# Editing a minibinder against serine O-acetyltransferase

The binder covered a mostly helical surface of Bifidobacterium adolescentis serine O-acetyltransferase, where aliphatic and aromatic side chains lay among arginines and a lysine. It was a 66-residue minibinder that faced this surface with two helices.

Target sequence: MRNIIKCLFIRQVRAETYCKIISRCNRNGVLKKLAIWRLATAYHILISPETKILGRIILPHPQNIVLGRGAVVEDNVTIYQDVTVGVRSFDEAKGFATPRYPVLCSGACIFAGAKIIGGIRVGNKAIVGCNAVVTHDVEDRTVVAGVPAKDIRKIVER

Starting binder: SNKEKQIQKAIDSLFDQLDAMIEKIEEKKDDDDDDDDEYFDEFIEKAEKVANPFLKFLKKLLKKSK

Predicted starting complex, target first:
């Protein structure tokens, strides 16, 4: 029993460590390329070489995650399984809008199955609910959910 | 092919080493210490010493494979 729980924990630590390698190593470094490869092959976590990981990523269930080209992930961002970031919007794919890079700001929490579409900003300490389809910027400390995602409430300090 | 299997075995061995090194740094962390970057920096130095020669070996192998 204890060995099974420890194995699950070490799997999370390994995936997060490979993400930390991507954050700390230069773009063309061998170790960064190997980390991207390991995450893709062992965890089904796809991180573009152009993705910028600026701090700690927390991966409670490290599997089936896509961080698309040029995505920016700031510090202490939590990303659950089955999350996709950087899917082009319909307007971007059709040429009606210039593609921009998505930004997941510090402390944001992206729950399982959420899709972040287009070059939008998910604000500091924002919460994206399970299976939400987010097509517009999310303000700081705001909870969004649904398809398409809408504001549910603000997170108050008190 | 034999070459592909040889490459795959080398890749698997490299990642077995990296995974083991990650486990070692996790064992060294103190419960009270939220910021153990010094262990990570030591890990990076050791990991690059393993990874750089592996990449050079792989490039030579692929270049000679025609």
């Amino acid at each position: 029993m204890r060995n099974i729980i420890k194995c699950l924990f070490i799997r999370q630590v390994r995936a997060e460590t490979y993400c930390k390698i991507i954050s700390r190593c230069n773009r063309n470094g061998v170790l960064k390329k190997l980390a991207i490869w390991r995450l893709a092959t062992a965890y089904h976590i796809l991180i573009s070489p152009e993705t910028k990981i600026l701090g700690r990523i927390i991966l409670p269930h490290p599997q089936n995650i896509v961080l698309g080209r040029g995505a920016v992930v700031e510090d202490n961002v939590t990303i659950y399984q089955d999350v996709t970031v950087g899917v082009r919007s319909f307007d971007e794919a059709k040429g009606f809008a210039t593609p921009r890079y998505p930004v997941l700001c510090s402390g944001a929490c992206i729950f399982a199955g959420a899709k972040i579409i287009g070059g939008i900003r998910v604000g500091n300490k924002a919460i994206v609910g399970c299976n939400a389809v987010v097509t517009h910027d999310v303000e700081d400390r705001t909870v969004v959910a649904g398809v398409p995602a809408k504001d549910i409430r603000k997170i108050v300090e008190r | 092919s034999n070459k592909e299997k040889q490459i795959q075995k080398a890749i698997d061995s490299l990642f077995d080493q990296l995974d083991a090194m990650i486990e070692k740094i996790e064992e060294k962390k103190d419960d009270d210490d939220d910021d153990d970057d010094e262990y990570f920096d030591e890990f990076i130095e050791k990991a690059e010493k393993v990874a750089n020669p592996f990449l050079k070996f792989l490039k030579k192998l692929l270049k000679k494979s025609k």

All structures here were modeled, so every binding effect is a prediction rather than a measurement. Each variant was built on the best design so far, called the parent, and compared with it. Edited positions always belong to the binder.

## Isoleucine 22 to threonine, phenylalanine 43 to leucine

Ile22, in the first helix, packed against target Arg14, Thr17 and Tyr18, and Phe43, in the second, against target Ile21. The pair made predicted binding far weaker, leaving no reliable pose. Both edits reduced nonpolar surface, perhaps loosening the interface.

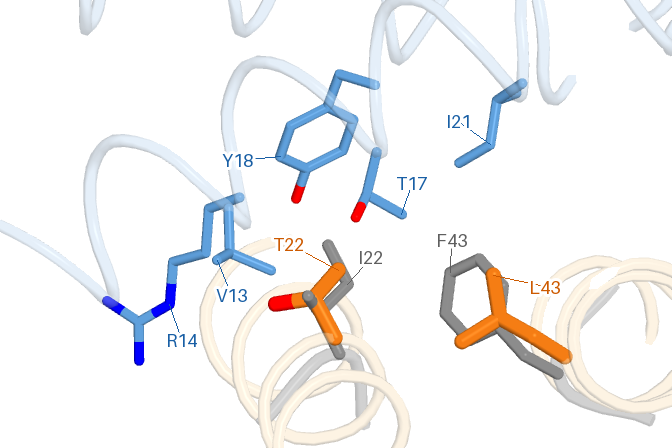
Isoleucine 22 to threonine and phenylalanine 43 to leucine near target Arg14, Thr17, Tyr18 and Ile21, with old side chains gray, new ones orange and target residues blue. Each close-up shows one of several predicted models, with close polar atoms joined by dashes; the discussion ignores those that don't recur across predictions.

## Alanine 47 to lysine

Ala47 rested on target Leu31. The binder bearing lysine was predicted to stick far worse than the parent and could not be placed confidently. A long, charged side chain probably did not fit this greasy spot.

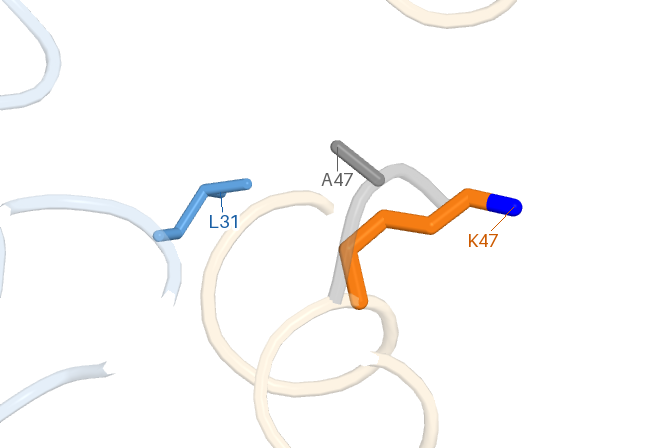
Alanine 47 to lysine beside target Leu31.

## Leucine 14 to alanine, leucine 18 to isoleucine

Leu14 packed against target Leu34, while Leu18 grazed target Tyr18. This variant underperformed the parent in modeled binding. Ile18 settled against Tyr18, but Ala14 made no lasting contact, and binder Glu26 and Phe40 lost target Phe9 and Thr17, respectively. Those losses may have outweighed the gains.

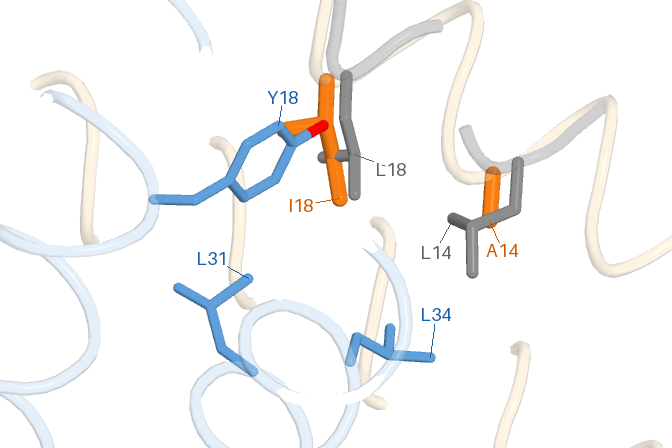
Leucine 14 to alanine and leucine 18 to isoleucine with target Tyr18, Leu31 and Leu34.

## Leucine 14 to tyrosine, phenylalanine 40 to proline

Leu14 met target Leu34, and Phe40 lay across target Thr17, Lys20, Ile21 and Arg24. The variant probably bound much less strongly, and its placement was uncertain. Proline could have disrupted the helix, or tyrosine could have crowded its neighbors.

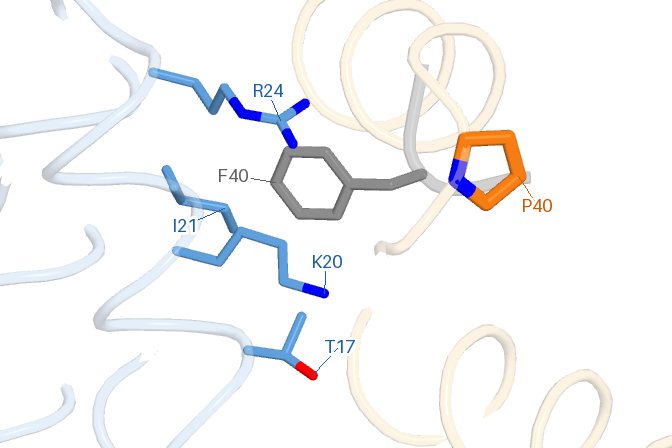
Phenylalanine 40 to proline with target Thr17, Lys20, Ile21 and Arg24.

## Leucine 18 to arginine, phenylalanine 40 to tyrosine

Leu18 brushed target Tyr18, and Phe40 covered the patch around target Ile21. In the models, this variant looked like a large step backward, with no convincing pose. Positive charge near a basic surface or a buried hydroxyl might have been responsible.

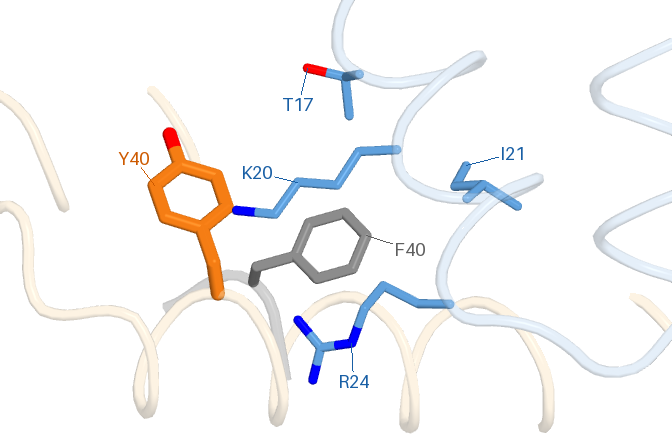
Phenylalanine 40 to tyrosine, overlaid on the parent's pose, with target Thr17, Lys20, Ile21 and Arg24.

## Leucine 55 to glutamine

Leu55 touched target Val30. Glutamine was predicted to be roughly affinity-neutral, so the parent stayed. Gln55 still reached Val30, suggesting that this contact tolerated a polar side chain.

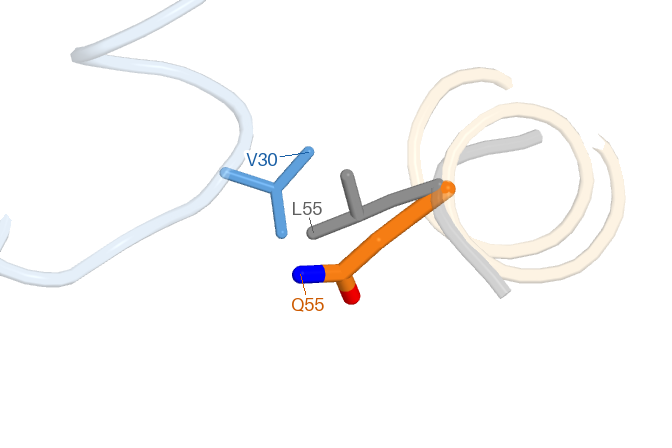
Leucine 55 to glutamine beside target Val30.

## Isoleucine 22 to valine, alanine 51 to histidine

Ile22 sat against target Arg14, Thr17 and Tyr18, while Ala51 skimmed target Val30, Leu31 and Leu34. Together the edits made computed binding far weaker, and no dependable pose emerged. Valine may have left a gap, or histidine's rigid ring may have clashed.

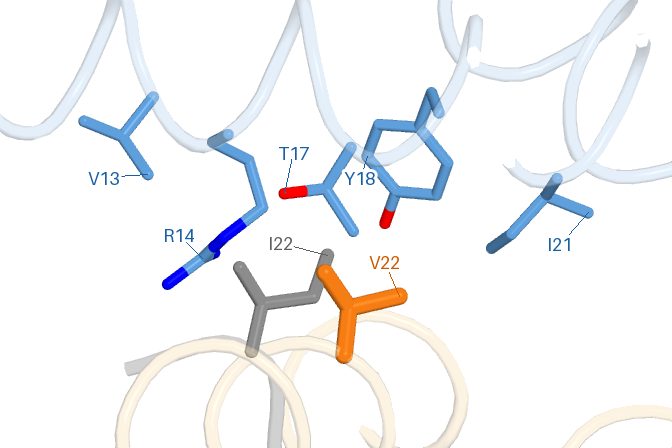
Isoleucine 22 to valine with target Arg14, Thr17 and Tyr18.

## Isoleucine 11 to leucine

Ile11 packed against target Trp37. The binder bearing leucine was predicted to stick better and became the parent. Leu11 only lightly touched Trp37 and target Leu34, so contacts did not explain the gain. Leucine's greater preference for helices may have helped.

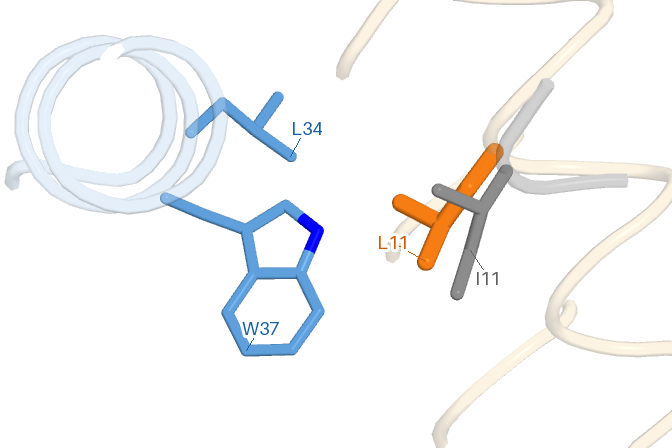
Isoleucine 11 to leucine with target Leu34 and Trp37.

## Phenylalanine 15 to arginine, glutamate 48 to glutamine

Phe15 nestled among target Tyr18, Leu34, Trp37 and Arg38, and Glu48 leaned on target Leu31. This variant fell far short of the parent in predicted binding and had no trustworthy pose. Arginine plausibly sacrificed aromatic packing while repelling Arg38.

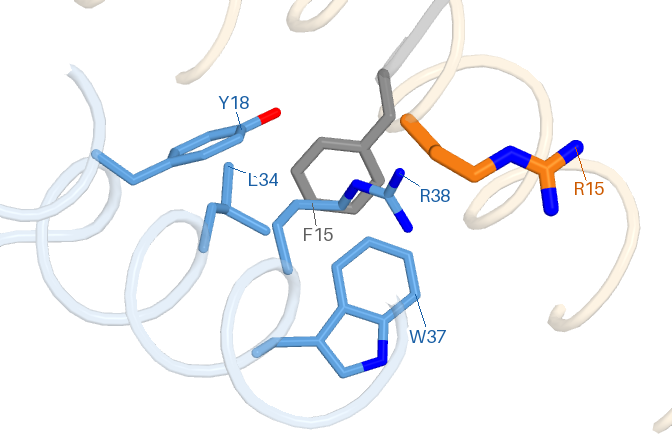
Phenylalanine 15 to arginine with target Tyr18, Leu34, Trp37 and Arg38.

## Phenylalanine 15 to aspartate, glutamate 48 to isoleucine

Phe15 again started beside target Trp37 and Arg38, and Glu48 beside target Leu31. The variant probably bound much less strongly, again without a settled pose. Neither charge worked at position 15, hinting that the ring mattered, although Glu48 changed both times.

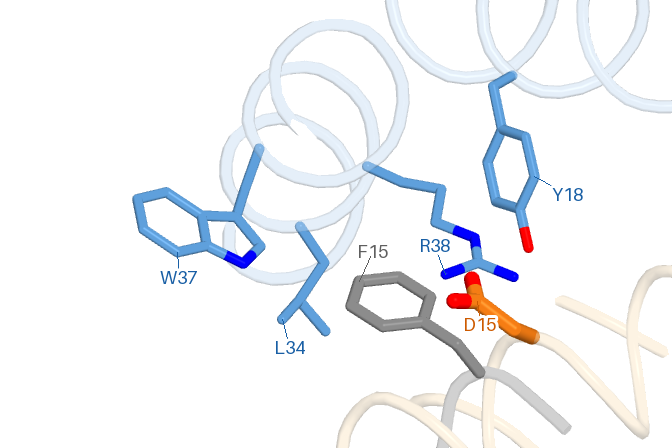
Phenylalanine 15 to aspartate, overlaid on the parent's pose, with target Tyr18, Leu34, Trp37 and Arg38.

## Phenylalanine 40 to glutamine

In this parent, Phe40 contacted target Lys20, Ile21 and Arg24. Glutamine looked like a major setback for predicted binding. Gln40 kept only Lys20. This lone edit suggested that a large nonpolar face was needed over Ile21 and Arg24's hydrocarbon stem.

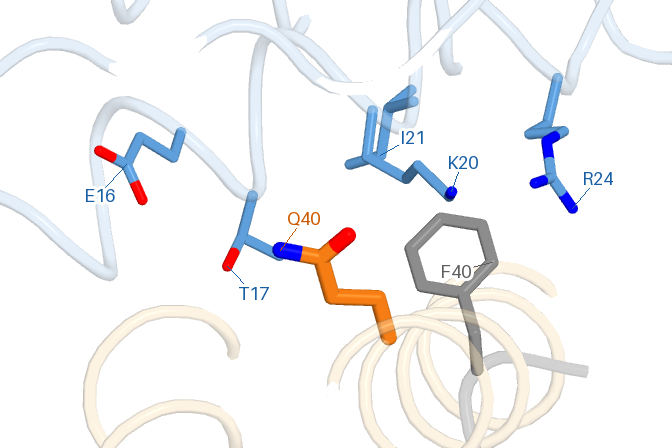
Phenylalanine 40 to glutamine with target Lys20, Ile21 and Arg24.

## Glutamate 23 to aspartate, isoleucine 44 to tyrosine

Glu23 touched target Ile10 and formed a salt bridge with target Arg14, while Ile44 packed against target Leu31. The pair was predicted to enhance affinity and was carried forward.

Asp23 preserved glutamate's contacts, and Tyr44 reached target Cys25 as well as Leu31. Binder Asp19 gained a salt bridge to Arg14, and binder Leu18 and Phe40 packed against target Tyr18 and Thr17, respectively. The larger ring may have filled spare room, but neither edit was tested alone.

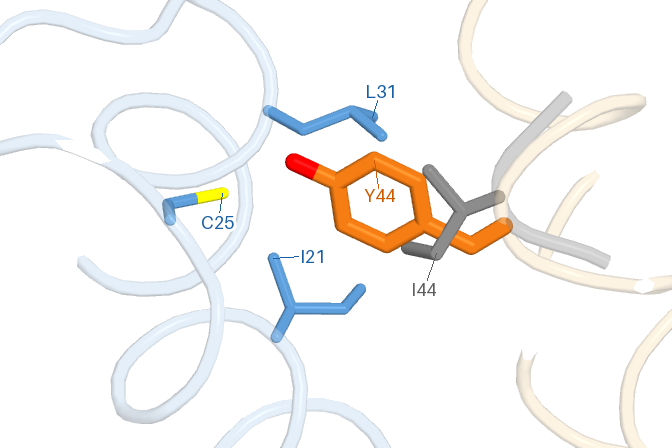
Isoleucine 44 to tyrosine with target Ile21, Cys25 and Leu31.

## Aspartate 41 to asparagine

Asp41 formed a salt bridge with target Arg24. Asparagine made predicted binding little different and was not kept. The bridge disappeared, perhaps at little cost because binder Asp37 also paired with Arg24 in the parent.

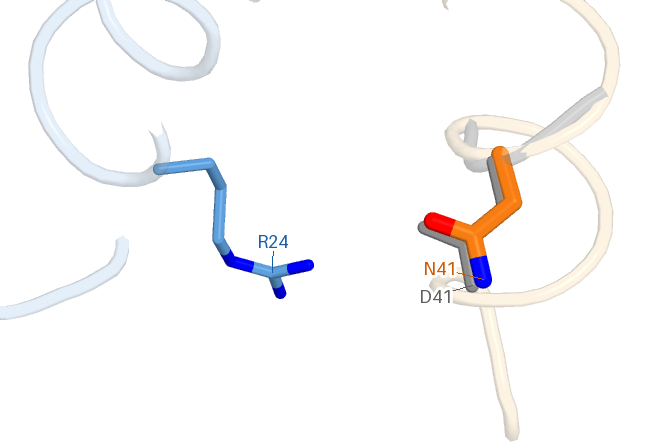
Aspartate 41 to asparagine beside target Arg24.

## Leucine 18 to lysine, phenylalanine 43 to leucine

Leu18 now packed against target Tyr18, and Phe43 against target Thr17 and Ile21. The binder bearing both edits was expected to stick far worse, with no credible pose. Like arginine earlier, lysine may have brought unwelcome positive charge to position 18.

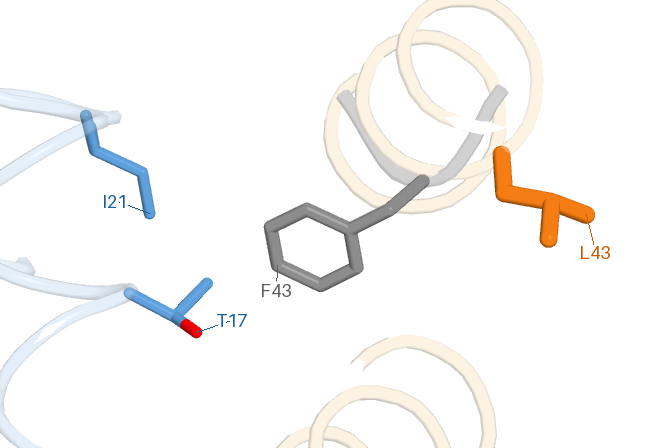
Phenylalanine 43 to leucine, overlaid on the parent's pose, with target Thr17 and Ile21.

## Aspartate 37 to glutamate, alanine 51 to arginine

Asp37 paired with target Lys20 and Arg24, and Ala51 rested on target Leu31. This variant about matched the parent in modeled binding and was set aside. Glu37 retained the salt bridges, while Arg51 touched target Val30 and Leu31. Its flexible stem may have fitted where histidine's ring could not.

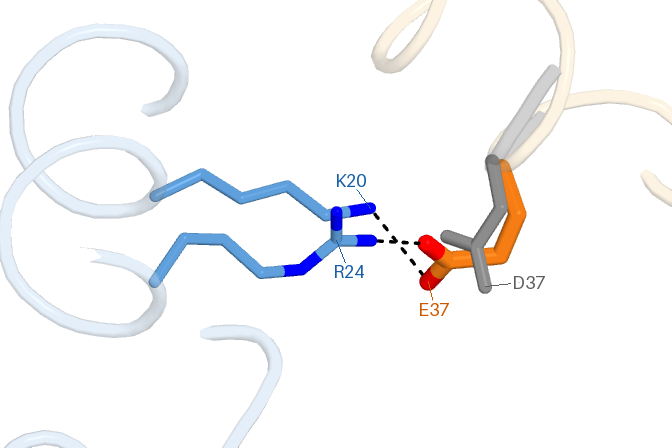
Aspartate 37 to glutamate with target Lys20 and Arg24.

## Leucine 14 to proline

Leu14 still met target Leu34. The proline variant probably bound far less strongly. Pro14 made no persistent contact, and neighboring binder Phe15 lost target Tyr18. Proline cannot donate a backbone hydrogen bond and likely distorted the helix.

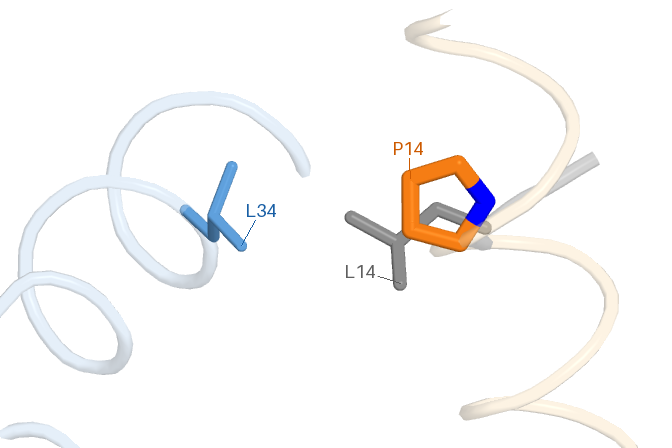
Leucine 14 to proline beside target Leu34.

## Phenylalanine 43 to leucine, asparagine 52 to arginine

Phe43 lay against target Thr17 and Ile21, and Asn52 grazed target Val30. Computationally, this variant looked like a wash, and the parent stayed. Leu43 just brushed Thr17, and Arg52 found no regular partner. Unless arginine compensated, the earlier losses involving Leu43 probably owed more to the edits at positions 22 and 18.

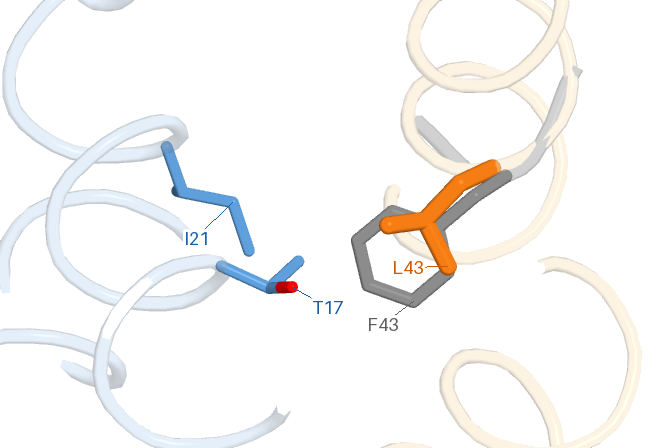
Phenylalanine 43 to leucine with target Thr17 and Ile21.

## Lysine 24 to glutamate

Binder Lys24 had no sustained contact with the target. Reversing its charge was predicted to be about affinity-neutral and was not adopted. Glu24 likewise made none, consistent with a position outside the interface.

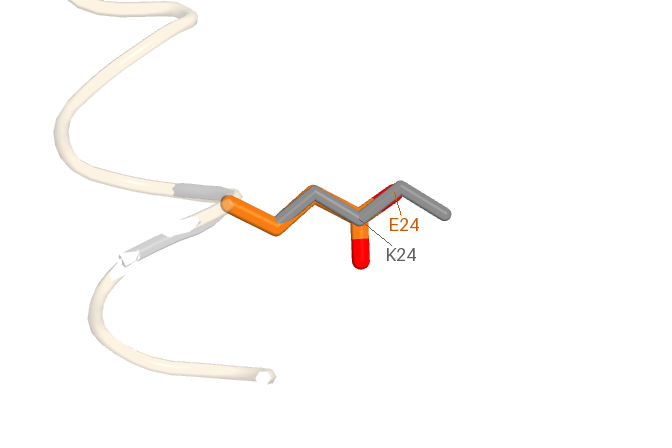
Lysine 24 to glutamate, with no target residue close enough to draw.

## Leucine 14 to valine, aspartate 37 to glutamate

Leu14 packed against target Leu34, and Asp37 bridged target Lys20 and Arg24. The pair made predicted binding stronger, and both edits were kept. Val14 only skimmed Leu34, and Glu37 held the same salt bridges, so contacts offered no clear explanation. Glu37 had appeared in a neutral variant, but never alone, leaving the credit unresolved.

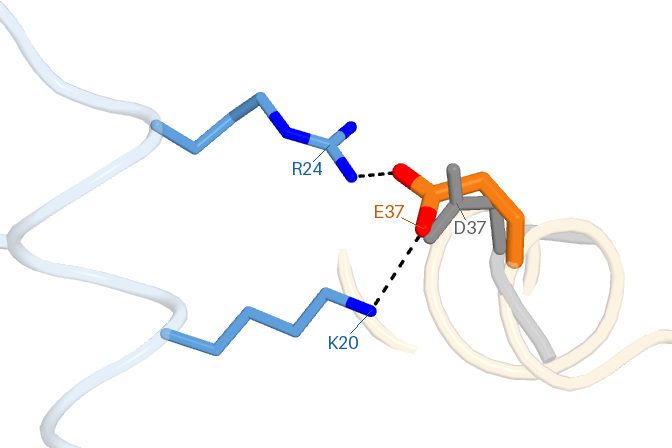
Aspartate 37 to glutamate with target Lys20 and Arg24.

## The resulting design

That variant was the best overall, with a confidently modeled interface and far stronger predicted binding than the start. It carried Leu11, Val14, Asp23, Glu37 and Tyr44.

Final binder: SNKEKQIQKALDSVFDQLDAMIDKIEEKKDDDDDDDEEYFDEFYEKAEKVANPFLKFLKKLLKKSK

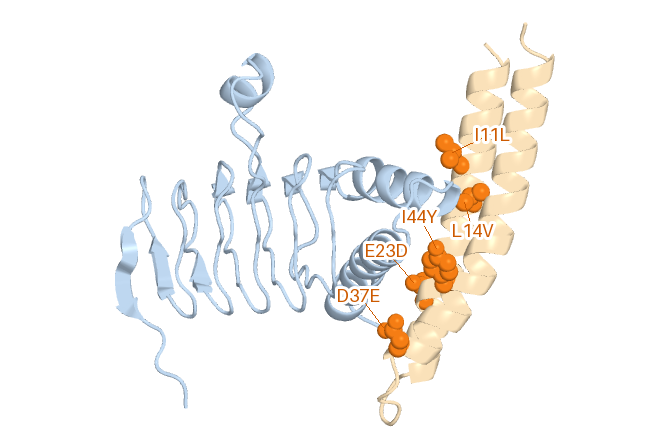
The final complex, with the target pale blue, the binder pale orange and side chains differing from the start as orange spheres.

## What the target wants from a binder

The predictions favored a nonpolar center. The clearest cases were binder Phe40 over target Ile21 and a small residue, Ala47, against target Leu31. Paired edits also supported keeping Phe15 near target Trp37, Ile22 against target Thr17 and Tyr18, and a hydrophobic residue at position 18. Leu11 was preferred to isoleucine, while Val14 and Tyr44 each belonged to a favorable pair.

Around this center, the best models set acidic side chains against the target's positive charges: binder Asp19 with Arg14 and Arg38, Asp23 with Arg14, and Glu37 with Lys20 and Arg24. Binder positions 24, 41 and 55 tolerated the substitutions tried, as did 43 and 52 together.

The predictions argued against proline in the helices, glutamine at 40 and lysine at 47. On less direct evidence, they also disfavored either charge at 15, positive charge at 18 and smaller side chains at 22.